# Minibinder variants against a bacterial GCN5-related N-acetyltransferase

The target is a bacterial GCN5-related N-acetyltransferase, from a family of enzymes that transfer acetyl groups from acetyl-CoA. Its binding site spans helices, strands and loops, and mixes charged residues with hydrophobic surface.

Target sequence: MTSTWPKRLHIRPLTTADARDIADWRYGGDWSIYDSRPEDGLLQAADGYWAVTGAEDGSLVGFCCLGFDARVPGLVKAEGVEDLGVGMRPRFTGSGHGPAFAAAVVAFARAHSGKPRLRAVVQSWNTRSLRLFQSLGFVEDGVHVCVEGGREVEYTVLVCG

The starting design is a helical minibinder of 84 residues: NENELLTPLTAEQRQVQRRIVERRARGQGRYWRFGPDGEPALTREEAEEVLEDREEYRRARGGPADDEEEVEEENELLRELLRQ

Backbone model:
């Protein structure tokens, strides 16, 4: 199958087949921390995951998640705020598709959640993702630090509303 | 204390906590929160959020998930954790 970017995107609940596909995705370099491991289990629609597909051919180009999995430890669910995370199929990353992908997800999240604000939490080193959300009107709303096993992981909190 | 880590009393409860924590960690760059025994752990508030969010998404999805039976088993284990 050719790996061309679809002209129009469609967002629907994630299926088990989608989750199996995503489990094989591999990112390069510093982004390999986002690769799935066997012990992670499959992503599920029940946990707020949605497939982003090509509207014409149904090809899976990415996913988004709303809610718990889009938050990090210690960051509290906030009234009027929907938490949002995204993931694009690795071969499409870094190829100029981010803005269209994220715009579709943001529009979907607003329509689906009905909440006035969206929040995205991104590790602060991941400037590609930070720039992507900022290009859609997300602005920095602070820093959140998680401490695990004596290590600090810094996240930039972004809000669009 | 809602911020205190939950302590599983059974292997099944421990596995549910591990699965939820490690799944979220994947999306967050492999961050984990560990309990006193070095295993991934949830706070009371986090377990409550998982249950609340799952119910919200069931309504929003408008239909059954592929793994409905497995999800309901996990939900019952989370409820057990919260009752302890």
């Amino acid at each position: 199958m050719t790996s061309t970017w679809p002209k129009r995107l469609h967002i629907r609940p994630l299926t088990t087949a989608d989750a199996r596909d995503i489990a094989d995705w591999r990112y390069g370099g510093d982004w390999s921390i986002y690769d799935s491991r066997p012990e992670d289990g499959l992503l599920q629609a029940a946990d707020g995951y949605w497939a982003v597909t090509g509207a014409e051919d149904g090809s899976l180009v990415g996913f988004c998640c709303l809610g718990f999995d889009a938050r990090v430890p210690g960051l509290v669910k906030a009234e009027g705020v929907e938490d949002l995370g995204v993931g694009m199929r690795p071969r499409f990353t870094g190829s100029g598709h981010g803005p269209a992908f994220a715009a579709a997800v943001v529009a979907f999240a607003r329509a689906h959640s009905g909440k006035p604000r969206l929040r995205a939490v991104v590790q602060s080193w991941n400037t590609r993702s930070l720039r992507l959300f900022q290009s859609l009107g997300f602005v920095e709303d602070g820093v959140h630090v998680c401490v695990e096993g004596g290590r600090e992981v810094e996240y930039t909190v972004l809000v669009c509303g | 204390n809602e911020n205190e880590l939950l302590t599983p009393l059974t292997a099944e409860q421990r596995q549910v906590q591990r699965r939820i924590v490690e799944r979220r960690a994947r999306g967050q760059g492999r961050y984990w929160r560990f309990g006193p025994d070095g295993e991934p752990a949830l706070t009371r508030e986090e377990a409550e959020e998982v249950l609340e969010d799952r119910e919200e998404y069931r309504r929003a999805r408008g239909g059954p998930a592929d793994d409905e039976e497995e999800v309901e088993e996990e939900n019952e284990l989370l409820r057990e954790l919260l009752r302890q």

All structures and outcomes here are computed predictions, and none has been measured experimentally. Each variant is made from, and compared with, the working design, meaning the best one so far.

## p.Arg30Ala/p.Tyr57Asn/p.Asp67Asn

What happens when two loop residues lose their charges and a helix 2 tyrosine becomes asparagine?

Predicted binding is far stronger, and this variant becomes the working design. Binder Ala30 gives up arginine's salt bridge to target Asp40 but no longer holds a positive charge beside target Arg37. Binder Asn57 trades tyrosine's hydrogen bonds with target Leu66, Gly67 and Glu82 for bonding to the backbone of target Ala46. Binder Asn67 keeps the hydrogen bond to target Gln44. Relief of repulsion may contribute, but no single mutation can be credited.

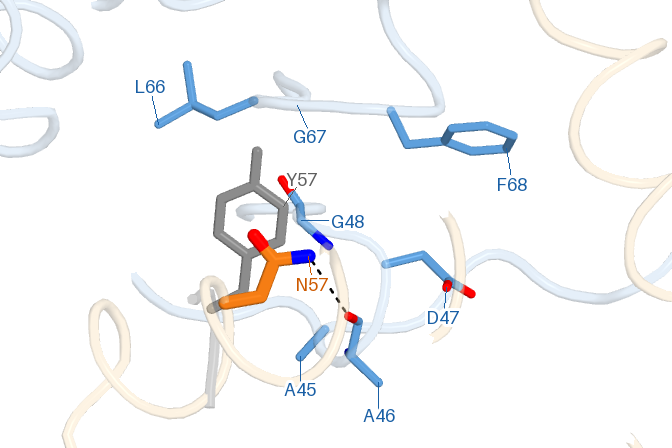
Binder p.Tyr57Asn, with the old side chain gray, the new one orange, and target residues including Ala46, Gly48 and Leu66 blue. In every panel, a dashed line is a polar contact in that particular model; only those that persist from model to model count as bonds in the text.

## p.Arg23Gln/p.Asp53Glu

How does the design fare with a neutral residue at 23 in helix 1 and a longer acid at 53 in helix 2?

It is inferior by the score and is set aside. Binder Arg23 forms salt bridges with target Asp47 and Asp69, whereas glutamine finds no lasting partner. Binder Glu53 keeps the hydrogen bond to the backbone of target Phe68 but approaches the like charge of target Glu82. The binder also docks differently, so either mutation could be responsible.

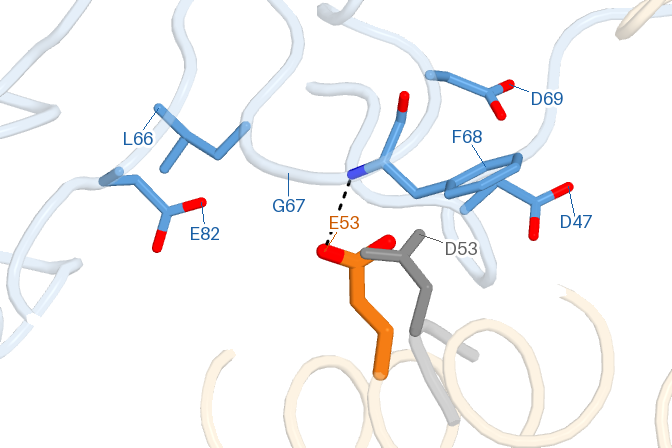
Binder p.Asp53Glu with target Gly67, Phe68 and Glu82.

## p.Gln28Val

What follows from replacing this helix 1 amide with a small hydrophobic group?

Predicted binding is about the same, and Gln28 stays. Both residues lie against target Val72, but the variant loses hydrogen bonds to target Asp69, Gln123 and Tyr155. Binder Arg26 meanwhile gains a hydrogen bond to the backbone of target Tyr34. The lost bonds appear either to add little or to be compensated.

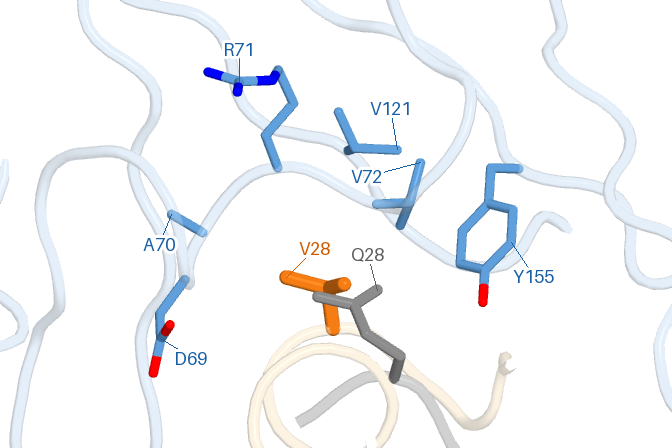
Binder p.Gln28Val with target Asp69, Val72 and Tyr155.

## p.Gly27Phe

What does an aromatic ring do in place of a helix 1 glycine?

It is predicted to stabilize the complex and is carried forward. Binder Gly27 only grazes target Tyr34, while phenylalanine reaches target Tyr49, Phe63, Cys65, Asp69, Ala70 and Gly85. Filling this largely hydrophobic pocket probably explains the gain, and replacing flexible glycine may also steady the helix.

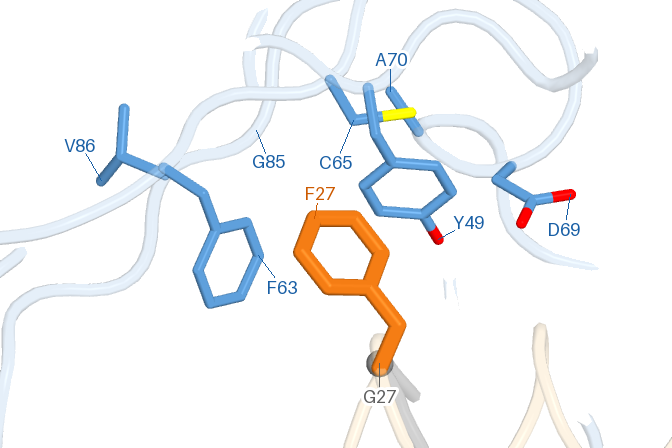
Binder p.Gly27Phe with target Tyr49, Phe63, Cys65 and Gly85.

## p.Asp66Glu

Does lengthening this loop acid matter?

The variant is level by the score, so Asp66 remains. Like aspartate, binder Glu66 touches target Thr15 and hydrogen-bonds to the backbone and side chain of target Thr16. The longer side chain seems to do the same job.

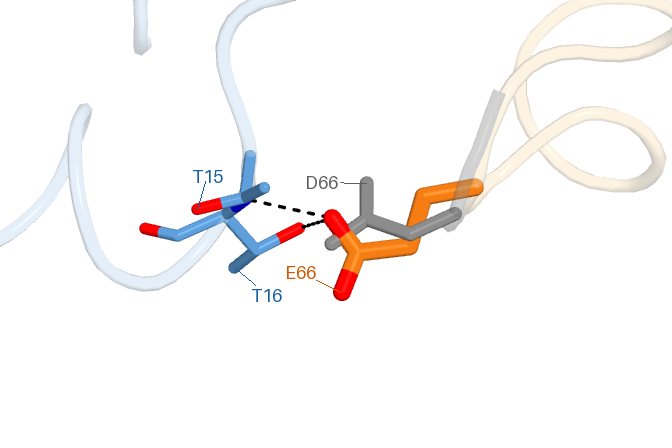
Binder p.Asp66Glu with target Thr15 and Thr16.

## p.Ile20Val

What is the effect of trimming a carbon from this helix 1 residue?

Predicted binding hardly moves, and Ile20 is retained. Neither side chain makes persistent contact with the target in this comparison, so there is probably little to lose or gain.

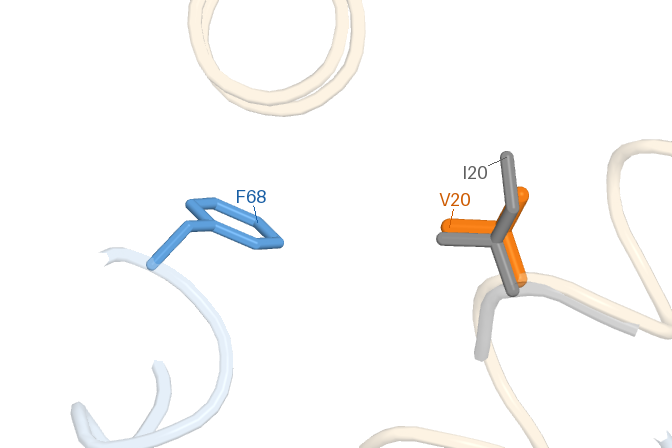
Binder p.Ile20Val with target Phe68.

## p.Tyr31Pro

How does proline compare with tyrosine in the loop after helix 1?

Proline is superior by the score and joins the working design. Binder Tyr31 merely brushes target Glu148, whereas Pro31 nestles against target Cys146, Glu148, Arg151 and Val153. Nearby, the backbone of binder Ala30 gains a hydrogen bond to target Tyr155, and binder Arg33 gains a salt bridge to target Glu148. Proline restricts backbone rotation, so it may hold the loop in a shape that suits these target strands.

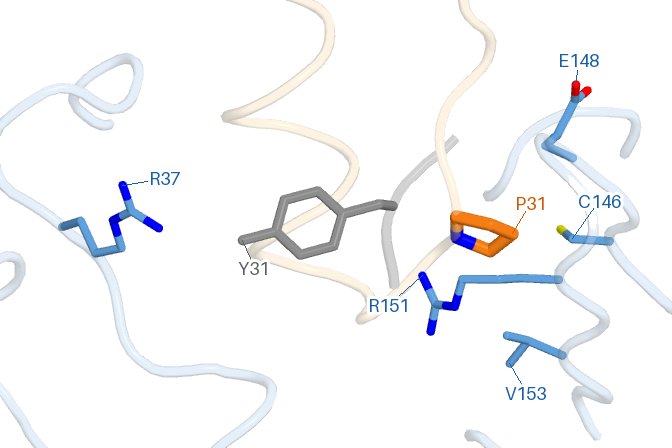
Binder p.Tyr31Pro with target Cys146, Glu148, Arg151 and Val153.

## p.Glu46Phe

What comes of exchanging a helix 2 acid for an aromatic residue?

The mutation is predicted to destabilize the complex greatly and is dropped. Both side chains touch target Phe68, so the ring adds no new partner. Elsewhere, binder Arg23 loses close packing with target Asp47, and binder Arg24 with target Pro73. These modest changes do not explain so large a decline. Placing one aromatic ring beside another is no guarantee of improvement.

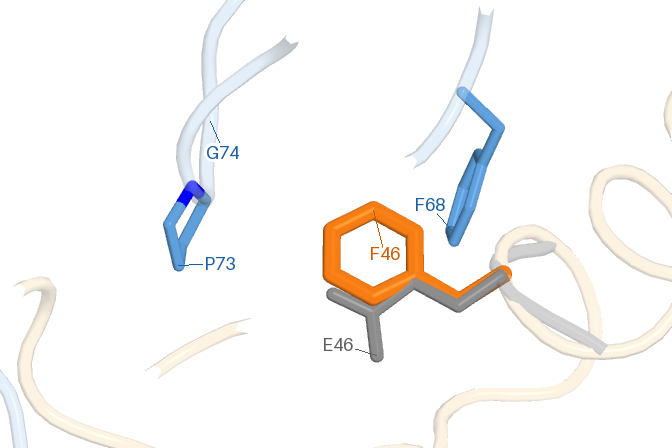
Binder p.Glu46Phe with target Phe68, Pro73 and Gly74.

## p.Arg23Leu/p.Arg24Lys/p.Val50Leu

What if adjacent helix 1 arginines are replaced while a helix 2 valine grows to leucine?

Predicted binding is far weaker, leaving the working design unchanged. Binder Leu23 cannot form arginine's salt bridges to target Asp47 and Asp69. Binder Lys24 keeps none of arginine's contacts with target Phe68, Asp69, Arg71 and Pro73. Binder Leu50 still meets target Phe68, but the binder as a whole sits differently. Both variants lacking Arg23 shift and fare worse, which implicates that residue, although neither isolates it.

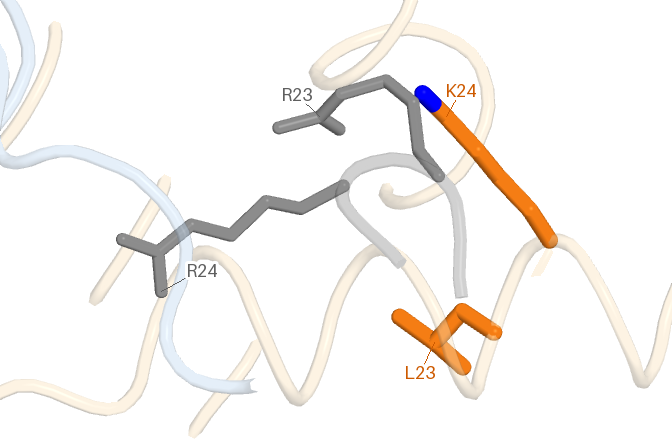
Binder p.Arg23Leu/p.Arg24Lys, with the old binder overlaid on the new pose and no target residue near enough to draw.

## p.Arg24Val

What happens when Arg24 alone changes, to valine?

There is no appreciable change by the score, and Arg24 stays. Binder Val24 still rests against target Phe68 and Asp69. It loses contact with target Pro73 and the hydrogen bond to the backbone of target Arg71, but also avoids that arginine's like charge. These effects may cancel. Tolerance here strengthens the suspicion that Arg23 is the more important of the binder's adjacent arginines.

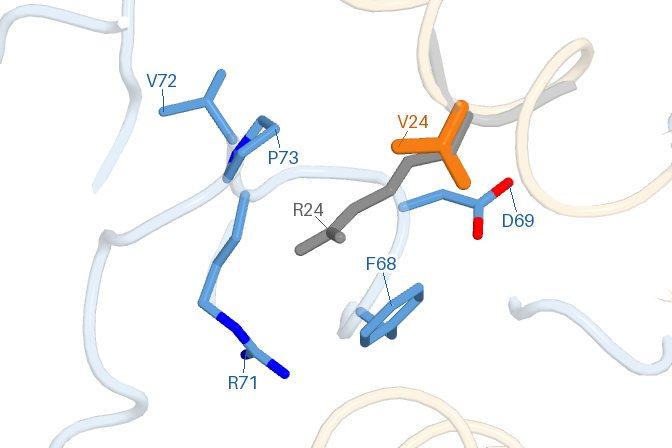
Binder p.Arg24Val with target Phe68, Asp69, Arg71 and Pro73.

## p.Asp66His

How does histidine fare in place of this loop aspartate?

It is predicted to leave the complex about as stable and is not adopted. Binder His66 loses aspartate's contact with target Thr15 and its hydrogen bonds to target Thr16. Those interactions may be dispensable, or offset as binder Phe27 meets target Ala70 and binder Arg61 meets target Trp50.

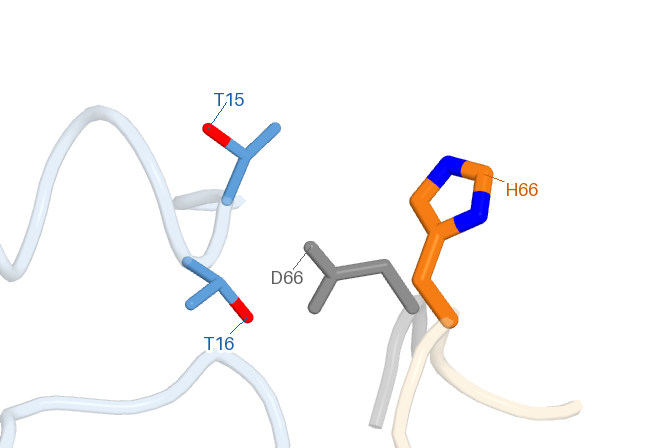
Binder p.Asp66His with target Thr15 and Thr16.

## p.Phe27Leu/p.Val50Tyr

What results from removing a ring in helix 1 and adding one in helix 2?

Predicted binding is essentially unchanged, and neither mutation is kept. Binder Leu27 occupies much the same pocket as phenylalanine, touching target Tyr49, Phe63 and Cys65. Binder Tyr50 preserves valine's contact with target Phe68 and adds a hydrogen bond to target Asp47. The pocket may accept an aliphatic side chain, though a gain at one position could mask a loss at the other.

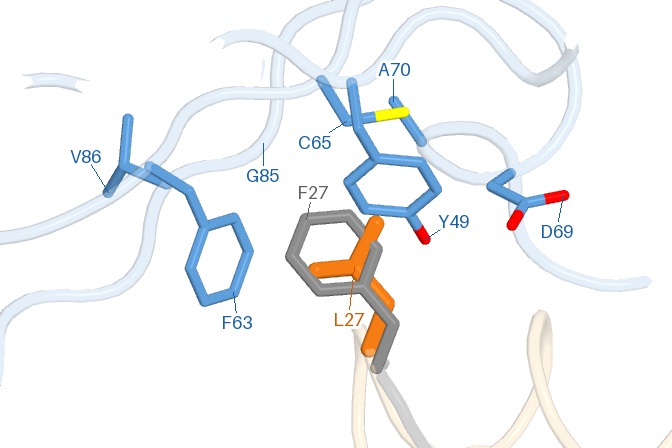
Binder p.Phe27Leu with target Tyr49, Phe63, Cys65 and Ala70.

## p.Trp32Ile/p.Glu45Gln

What do a smaller loop residue and one less acid in helix 2 do together?

They give stronger predicted binding, and both enter the working design. Binder Ile32, like tryptophan, only skims target Glu148 and Gly149. Binder Gln45 lightly touches target Val76, where glutamate has no regular contact. In helix 1, binder Ile20, Arg24 and Phe27 gain contacts with target Phe68, Val72 and Ala70, respectively. The mutated residues' own contacts do not explain the gain, which may be indirect and cannot be assigned to either.

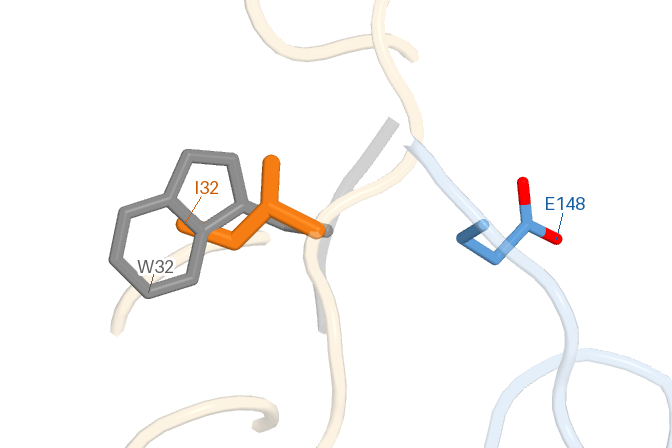
Binder p.Trp32Ile with target Glu148.

## p.Asp66Leu

Does a hydrophobic residue at this loop position make a difference?

The variant is roughly equal by the score, so aspartate is kept. Leucine's side chain cannot hydrogen-bond, and binder Leu66 lets go of target Thr15 and Thr16. With glutamate, histidine and leucine all tolerated, this contact probably contributes little.

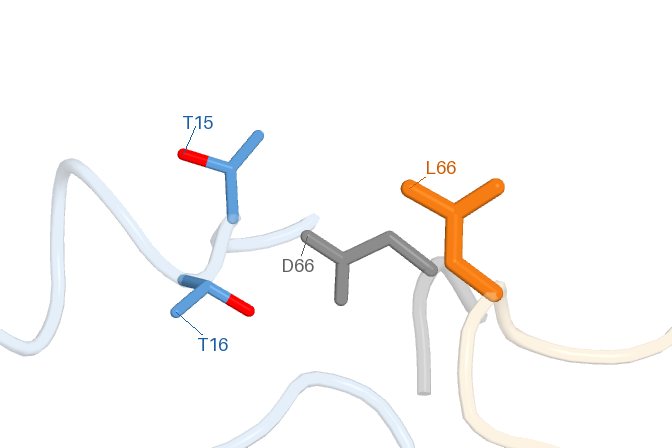
Binder p.Asp66Leu with target Thr15 and Thr16.

## p.Arg26Phe

How does phenylalanine compare with arginine at this helix 1 position?

Predicted binding stays about the same, and Arg26 remains. Binder Arg26 runs along target Tyr34 through Arg37, hydrogen-bonds to the backbone of target Asp35 and forms a salt bridge with target Asp40. Phenylalanine keeps only the contact with target Tyr34. Removing repulsion from target Arg37 may balance the lost attractions.

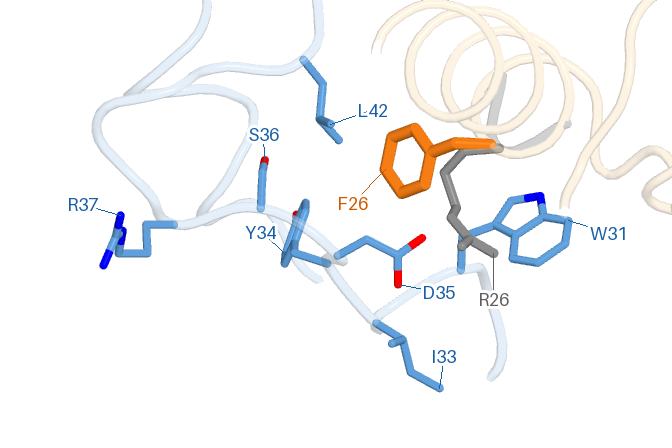
Binder p.Arg26Phe with target Tyr34, Asp35, Ser36 and Arg37.

## The resulting design

The best design overall carries p.Gly27Phe/p.Arg30Ala/p.Tyr31Pro/p.Trp32Ile/p.Glu45Gln/p.Tyr57Asn/p.Asp67Asn. It is far superior to the start by the score, and its interface is predicted with confidence.

Final sequence: NENELLTPLTAEQRQVQRRIVERRARFQGAPIRFGPDGEPALTRQEAEEVLEDREENRRARGGPADNEEEVEEENELLRELLRQ

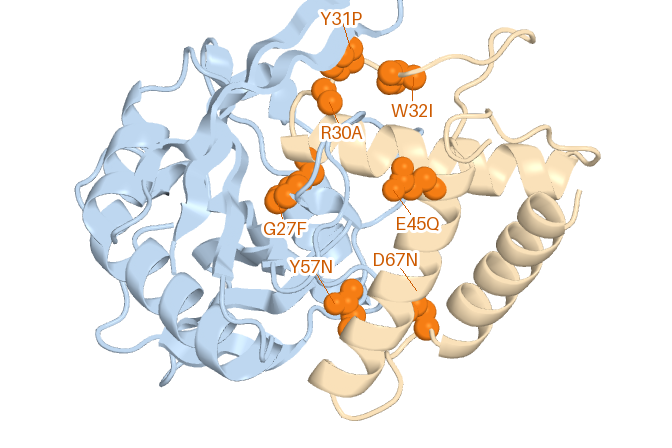
The whole final complex, with the target pale blue, the binder pale orange, and side chains that differ from the start as orange spheres.

## What this target wants from a binder

The predictions favor a large hydrophobic side chain at binder position 27, filling the pocket lined by target Tyr49, Phe63 and Cys65. They also favor proline at binder position 31, against the strands bearing target Cys146 and Val153. Each is supported by a single mutation. Binder Ala30, Asn57 and Asn67 are supported only as a group, as are Ile32 and Gln45.

Charge pairing also appears to carry the modelled interface. Arginine is favored at binder position 23, facing target Asp47 and Asp69. In the final model, the binder's helix 2 acids Glu49, Asp53 and Glu56 meet a basic patch formed by target Arg71, Lys77 and Lys115. Binder Ile20, Arg24, Glu46 and Val50 gather around target Phe68.

The predictions argue against phenylalanine at binder position 46 and against combinations that remove Arg23. Binder positions 20, 24, 26, 28 and 66 tolerate the single mutations tried, even where hydrogen bonds disappear. Overall, they favor filling the pocket and fitting the loop closely to the target while preserving the charge pairing around binder Arg23.